# Shaping a minibinder against RuvC

The target is the bacterial crossover junction endodeoxyribonuclease RuvC: MKVLGVDPSCRSTGYGIVEQGEGGKLRALEFGAIPVSRKHSLAQTLSIVHSRITSLISEFLPDVVSMEAVFYAQNVRSAFKLGAVRGVVMLAAESSGVPVVEHSATEIKLAVTGFGRASKESVQKMVKIALALSETPHPDDASDALAAAICHLNTEKLRAQVKASYEAQSAGRG

The starting design is a 66-residue minibinder: MSKREKMIEKFEKEGPSPELAEELLRLAKESDDDEDLSVYYVLAQQMGDIEAVFELRKEIERRESR

Co-folded model of the target and the binder:
Amino acid sequence: MKVLGVDPSCRSTGYGIVEQGEGGKLRALEFGAIPVSRKHSLAQTLSIVHSRITSLISEFLPDVVSMEAVFYAQNVRSAFKLGAVRGVVMLAAESSGVPVVEHSATEIKLAVTGFGRASKESVQKMVKIALALSETPHPDDASDALAAAICHLNTEKLRAQVKASYEAQSAGRG
Amino acid sequence: MSKREKMIEKFEKEGPSPELAEELLRLAKESDDDEDLSVYYVLAQQMGDIEAVFELRKEIERRESR
């Protein structure tokens, strides 16, 4: 399974592609950020994000796009821009035939660190460890995008294992 | 080298095993460092050892409730 994590923000959009490899180990295929320039209009920014996400999907062929669910924003202007960027990411994924899934901040923290109240710093450290990276990914948006991808991979792997265990126990009750 | 660093290296070299999962759980119960628990939780998930994952989740929940 290959997951493209995306972490949109008003200044940049983080991305990270994570694959489950041999022995259950996770590896990052590519990660980084798509900078959102203050010199560009919103429409130009959306075009840049759409183009880059579409290219990533075409190159890496992820099975799913994973994003952090947005609960609410602190600022109306920021909420509008963030919503537009998120909408473009979802459009790029849907237009490419790739489903989008969302996970809450608490779900991501729990899946990546085991602690639902983990700090962002703790999440970033566990991303580095989980992917066997030499450095914490930069910018922070890249680490957060990778965390969203890891969250989906770990959640789906655990669900499949729990289901298989339950069905085997029920079928072979002895 | 710390116990958690040794465990990370061991997982990278050997991959998942029931013996490694049992060692990981023992180290988790001995440690007072929540960061150790997060590391062991990450490794248990990558091993796909659902019993280890649930045991670690129980230990983490116990600590969060203090």

The target's site includes a stretch from Leu110 to Arg117, a helix bearing Lys125, Met126, Ile129 and Ala130, and another bearing Asn154, Lys157, Leu158 and Gln161. Gly23 to Leu26 form one edge. The binder lays its third helix across this surface, flanked by its first and fourth.

Every structure and outcome here is computed by a model, with no experiment to confirm it. Each trial alters the template, meaning the best design so far, and is judged against it.

## Trial 1

Q: Which way does predicted affinity move with Y41L?

A: Downward. The binder's Tyr41, in helix 3, rests against target Thr113 and Gly114, which leucine only grazes. A broad ring probably covers this stretch better than a shorter, branched chain. Tyrosine stays.

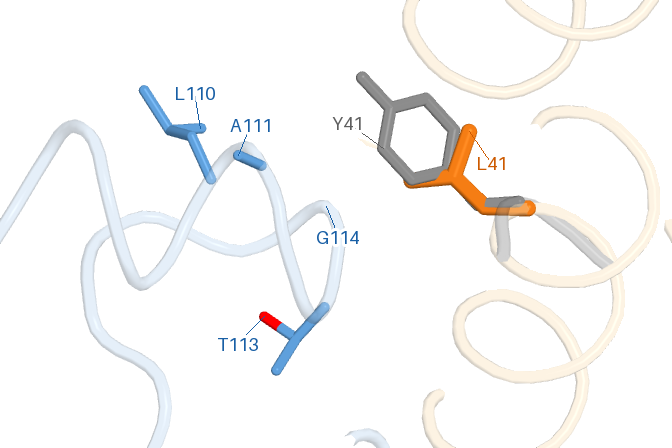
Y41L near target Leu110, Ala111, Thr113 and Gly114, with the old side chain gray, the new one orange and target residues blue. These views use one predicted model apiece and draw its polar contacts as dashes; the discussion ignores those that don't recur across predictions.

## Trial 2

Q: How would you characterise the modelled outcome of L37Y?

A: Impaired binding. Leucine and tyrosine at this helix 3 position both lie against target Phe115, so the contacts do not explain the loss. The template keeps leucine.

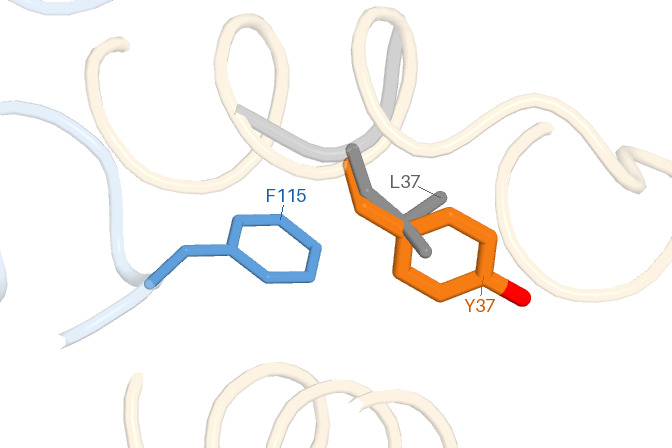
L37Y beside target Phe115.

## Trial 3

Q: What would you expect of I50F?

A: Expect stronger binding. In helix 4, phenylalanine meets the same target residues as isoleucine, Leu158 and Gln161. Its larger, flat face plausibly buries more of the leucine and of the glutamine's nonpolar stem. I50F enters the template.

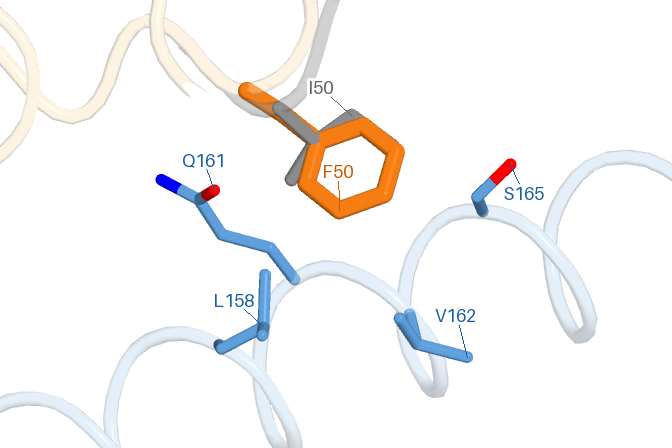
I50F with target Leu158, Gln161, Val162 and Ser165.

## Trial 4

Q: Up, down or flat: what does Q45M do to predicted binding?

A: Up. The binder's Gln45, in helix 3, hydrogen-bonds to target Asn154 and the backbone of Ala111. Methionine gives up those bonds, still leans on Asn154 and reaches Leu158, suggesting that nonpolar packing is worth more here. Farther off, binder Glu64 gains hydrogen bonds with target Gly116 and Arg117. Q45M is carried forward.

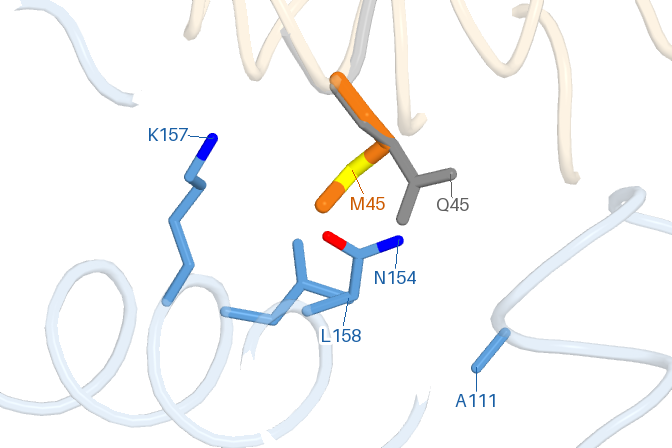
Q45M among target Ala111, Asn154, Lys157 and Leu158.

## Trial 5

Q: Does S38Y enhance predicted affinity over the template?

A: No, it greatly diminishes it. The binder's Ser38, in helix 3, nestles against target Thr113 and Met126 and hydrogen-bonds to the Thr113 backbone. Tyrosine retains only Met126, and binder Ile8, Phe11 and Asp34 lose their contacts too. The ring is probably too bulky for the space, and serine stays.

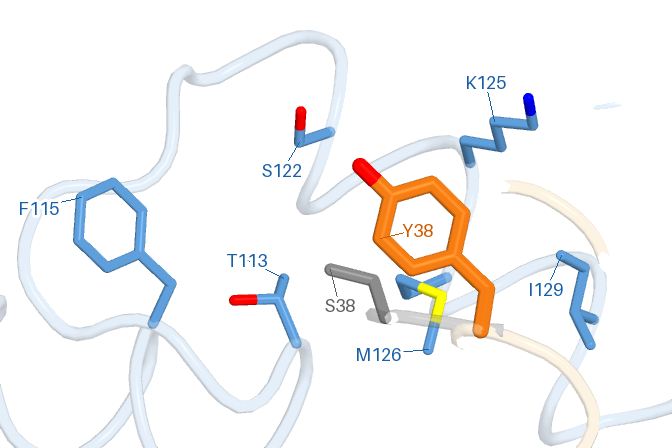
S38Y with target Thr113, Phe115, Ser122, Lys125, Met126 and Ile129.

## Trial 6

Q: Where does computed affinity go with S38P?

A: It stays about level. Proline also keeps Met126 and loses target Thr113, hydrogen bond included, while binder Tyr41 picks up target Ala111. That points to size as tyrosine's likely problem, since compact proline is tolerated. The template is unchanged.

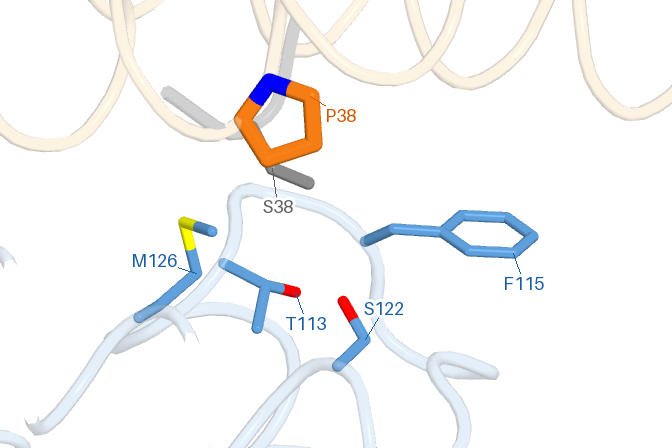
S38P with target Thr113, Phe115, Ser122 and Met126.

## Trial 7

Q: What is the predicted outcome of V42T/I60R?

A: Impaired binding. In helix 3, Thr42 gains a hydrogen bond to the backbone of target Val112 but loses valine's contact with Met126. In helix 4, Arg60 keeps target Phe115 but loses isoleucine's contact with Gly114. Both changes put polar groups on largely nonpolar surface, and either could be responsible. Neither is kept.

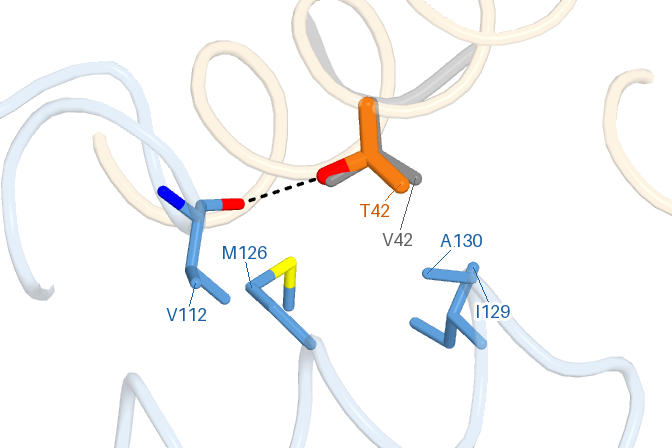
V42T with target Val112, Met126, Ile129 and Ala130.

## Trial 8

Q: What should we expect from M45I?

A: Expect weaker binding. Isoleucine touches target Asn154 and Leu158 just as methionine does, but binder Ile8 and Tyr41 slip off target Ile129 and Thr113, respectively. Branching next to the backbone may fit less comfortably than a flexible, straight chain. Methionine remains.

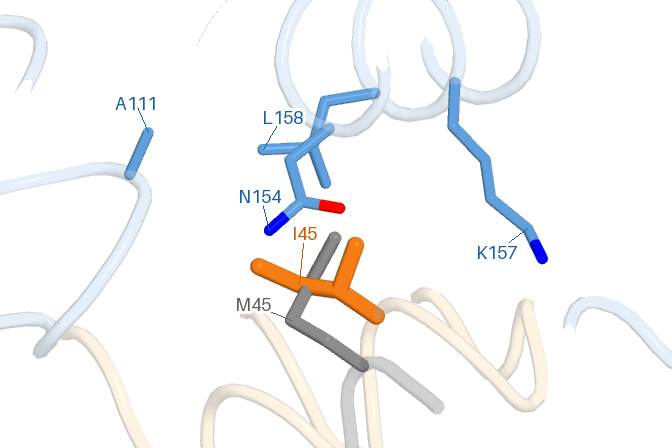
M45I among target Ala111, Asn154, Lys157 and Leu158.

## Trial 9

Q: Is modelled binding up, down or flat with I8V?

A: Flat. The binder's Ile8, in helix 1, touches target Ile129, which the shorter valine hardly reaches. This contact appears to contribute little. The template retains isoleucine.

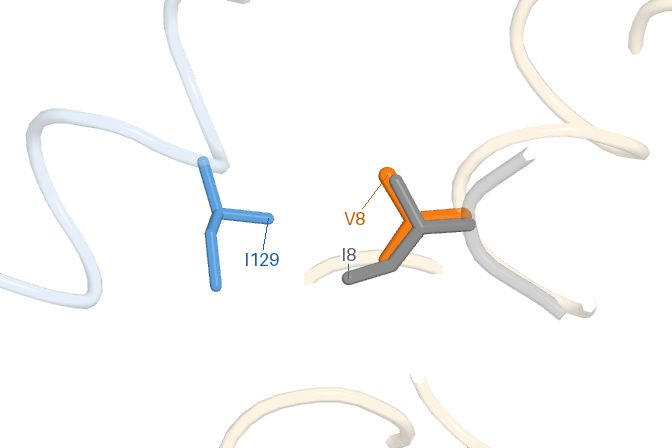
I8V beside target Ile129.

## Trial 10

Q: Is F50D predicted to bind more tightly than the template?

A: No, much more weakly. The template's Phe50 covers target Lys157, Leu158 and Gln161. Aspartate hydrogen-bonds to Gln161 but leaves the other two, and binder Met45 also loses Leu158. A polar bond seems poor payment for uncovering that leucine, and the change is dropped.

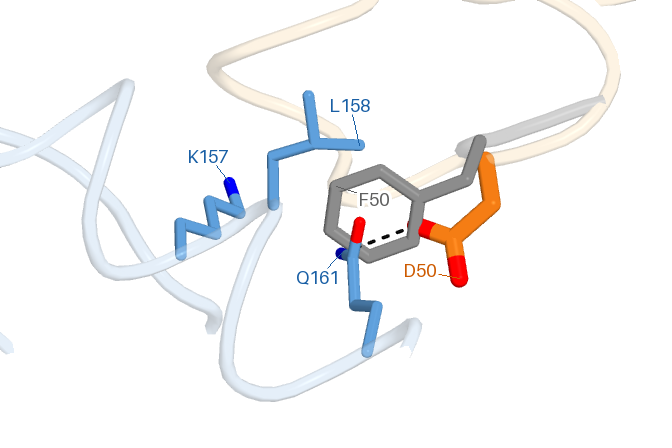
F50D with target Lys157, Leu158 and Gln161.

## Trial 11

Q: In which direction does M45V move predicted affinity?

A: Downward. Valine retains target Asn154 but falls short of Leu158. Reach may matter, yet isoleucine reaches Leu158 and also does worse than methionine, so their shared branching is a plausible common cause. Met45 stays.

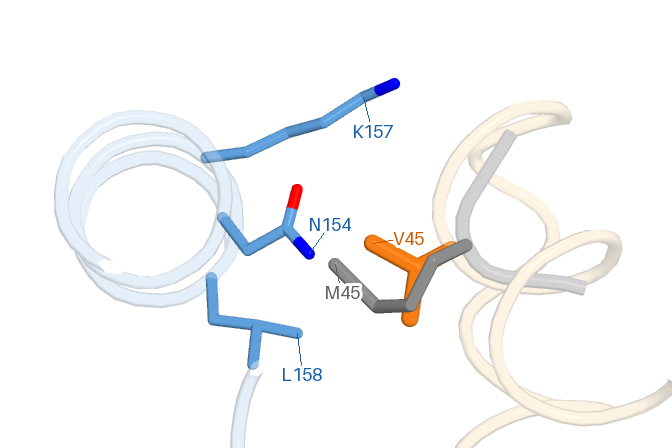
M45V with target Asn154, Lys157 and Leu158.

## Trial 12

Q: How would you describe the computed effect of F50K?

A: Severely impaired binding. Lysine leaves target Lys157 and Leu158 and merely brushes Gln161, Val162 and Ser165. Since either charge does badly at position 50, lost hydrophobic cover is the likelier explanation. Phenylalanine is retained.

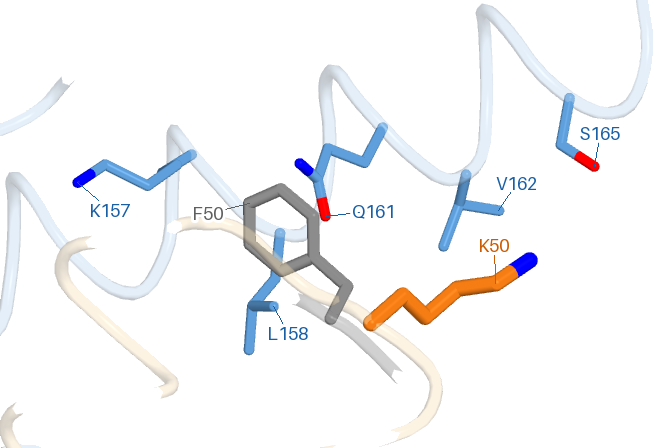
F50K with target Lys157, Leu158, Gln161, Val162 and Ser165.

## Trial 13

Q: What would you anticipate for F11I/M45I?

A: Expect much weaker binding. The binder's Phe11, in helix 1, lies against target Lys25, whereas isoleucine finds no lasting partner. Ile45 still meets Asn154 and Leu158 but loses the backbone hydrogen bond to Lys157. M45I alone costs less, so F11I probably adds to the damage. Both are discarded.

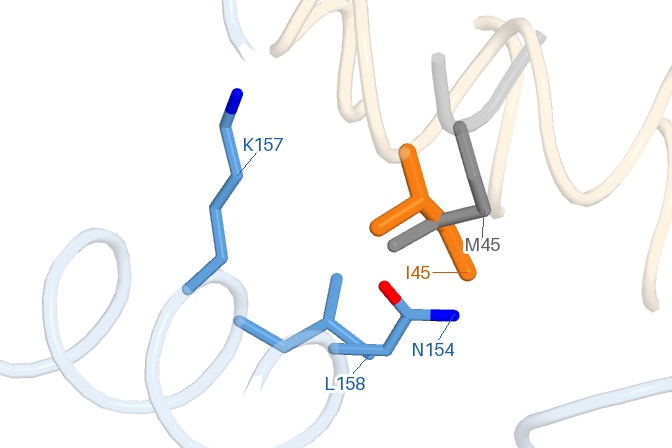
M45I with target Asn154, Lys157 and Leu158.

## Trial 14

Q: Does L37E/F50L send predicted binding up, down or nowhere?

A: Sharply down. The model cannot place this binder with confidence, so there are no new contacts to read. A charge beside target Phe115 or a smaller cover for Leu158 could each hurt, but the pair cannot be separated. The template stands.

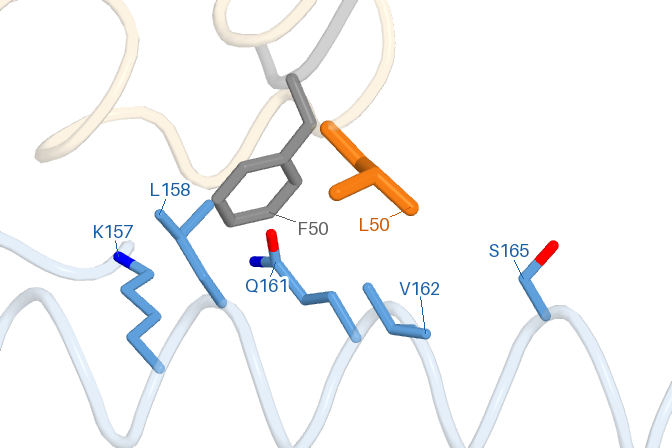
F50L with target Lys157, Leu158, Gln161, Val162 and Ser165.

## Trial 15

Q: Does S38A improve on the template's modelled affinity?

A: No, it is comparable. Alanine cannot make serine's hydrogen bond, but it fits against target Thr113, Phe115 and Met126. As with proline, compactness seems to count for more than the hydroxyl. Serine stays in place.

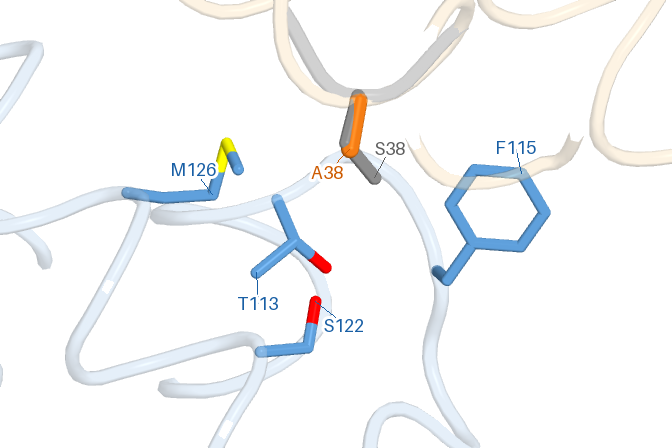
S38A with target Thr113, Phe115, Ser122 and Met126.

## Trial 16

Q: Which way does computed affinity shift with G48N/E61A?

A: Upward. The template's Gly48, in the loop between helices 3 and 4, has no stable partner, while asparagine hydrogen-bonds to target Lys157. Position 61, in helix 4, makes no lasting target contact as either residue. Binder Tyr41 also gains target Ala111, and Met45 packs against Lys157. The asparagine bond is an appealing explanation, but neither change is tested alone. Both join the template.

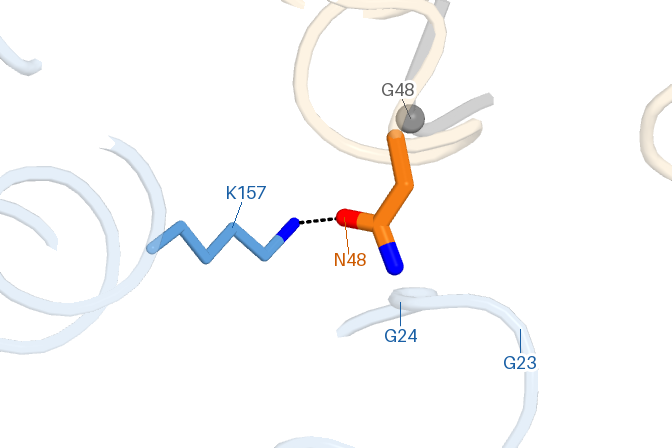
G48N with target Gly23, Gly24 and Lys157.

## Trial 17

Q: How would you sum up the prediction for S38N/V53M?

A: Greatly impaired binding, with no reliable placement of the binder. Asparagine may crowd the space by target Thr113 and Met126. Methionine may equally disturb helix 4, where Val53 only skims target Leu158. The cause stays open, and neither change is adopted.

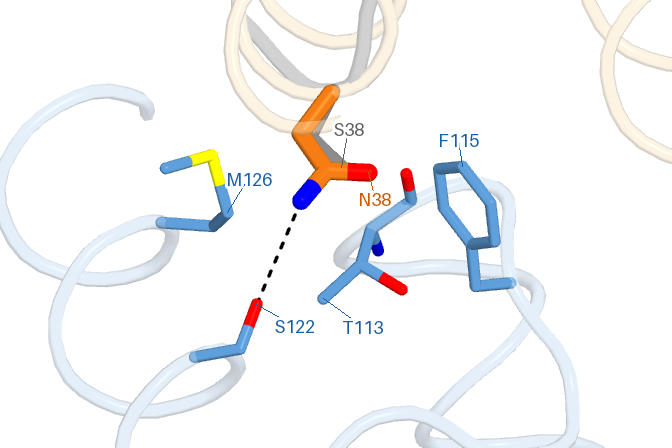
S38N with target Thr113, Phe115, Ser122 and Met126.

## Trial 18

Q: What would you expect with F11Y/F54L?

A: Expect roughly unchanged binding. Tyr11 only brushes target Lys25, and Leu54, in helix 4, loses phenylalanine's contact with target Leu158. Meanwhile binder Val42 gains target Ile129, and Asn48 bonds to the Gly23 backbone. These gains may offset the losses, or the lost contacts may be minor. The template keeps both phenylalanines.

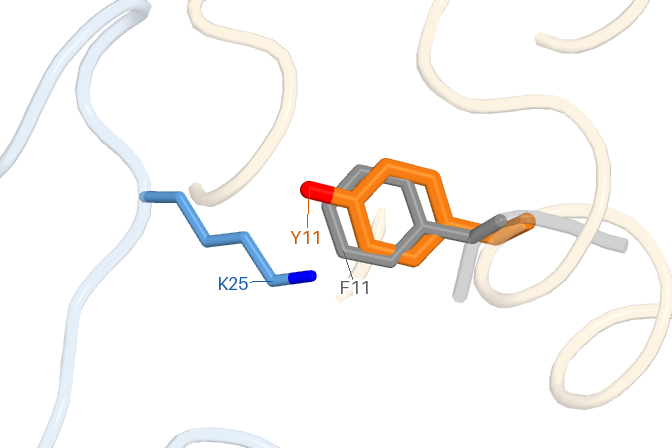
F11Y beside target Lys25.

## Trial 19

Q: Up, down or flat: where does E35Q leave predicted binding?

A: Flat. The binder's Glu35, in helix 3, forms a salt bridge with target Lys125, while neutral glutamine scarcely meets Lys125 or Met126. The bridge apparently adds little, perhaps because water competes for both charges. Glutamate is kept.

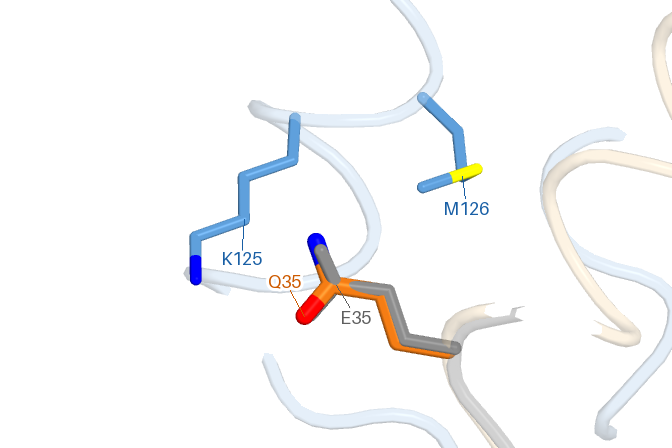
E35Q with target Lys125 and Met126.

## What this target wants

The best design overall carries Q45M/G48N/I50F/E61A. It is predicted to bind far better than the start, and its interface is modelled with confidence.

Its sequence is: MSKREKMIEKFEKEGPSPELAEELLRLAKESDDDEDLSVYYVLAMQMNDFEAVFELRKEIARRESR

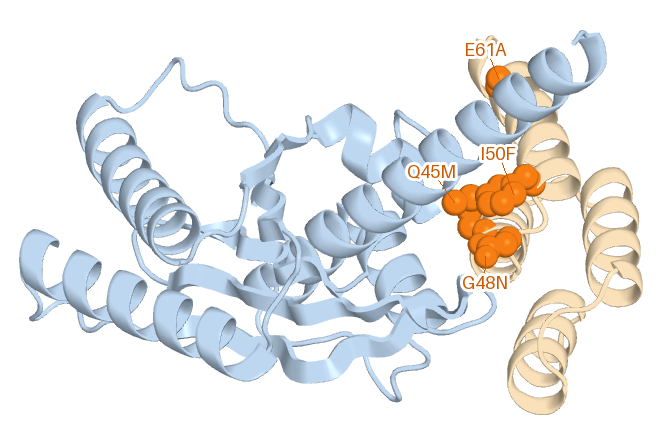
The final complex, with the target pale blue, the binder pale orange and side chains that differ from the start as orange spheres.

The predictions favor hydrophobic cover around target Leu158, with an aromatic ring at binder position 50 and a long, unbranched methionine at 45. They disfavor either charge at 50, and isoleucine or valine at 45. Nearby, Asn48 bonded to target Lys157 is favored in company with Ala61.

Along helix 3, they favor Tyr41 over leucine against target Thr113 and Gly114, and Leu37 over tyrosine against Phe115. Position 38 suits a compact residue such as serine, alanine or proline, and bulk there is best avoided. Nonpolar Val42 and Ile60 are preferred to the polar pair tried, and a ring at 11 looks safer than isoleucine.

The Glu35 salt bridge, the Ser38 hydrogen bond and the full length of Ile8 each appear dispensable. Overall, the predictions favor well-fitted nonpolar packing, and disfavor giving it up to gain a polar bond.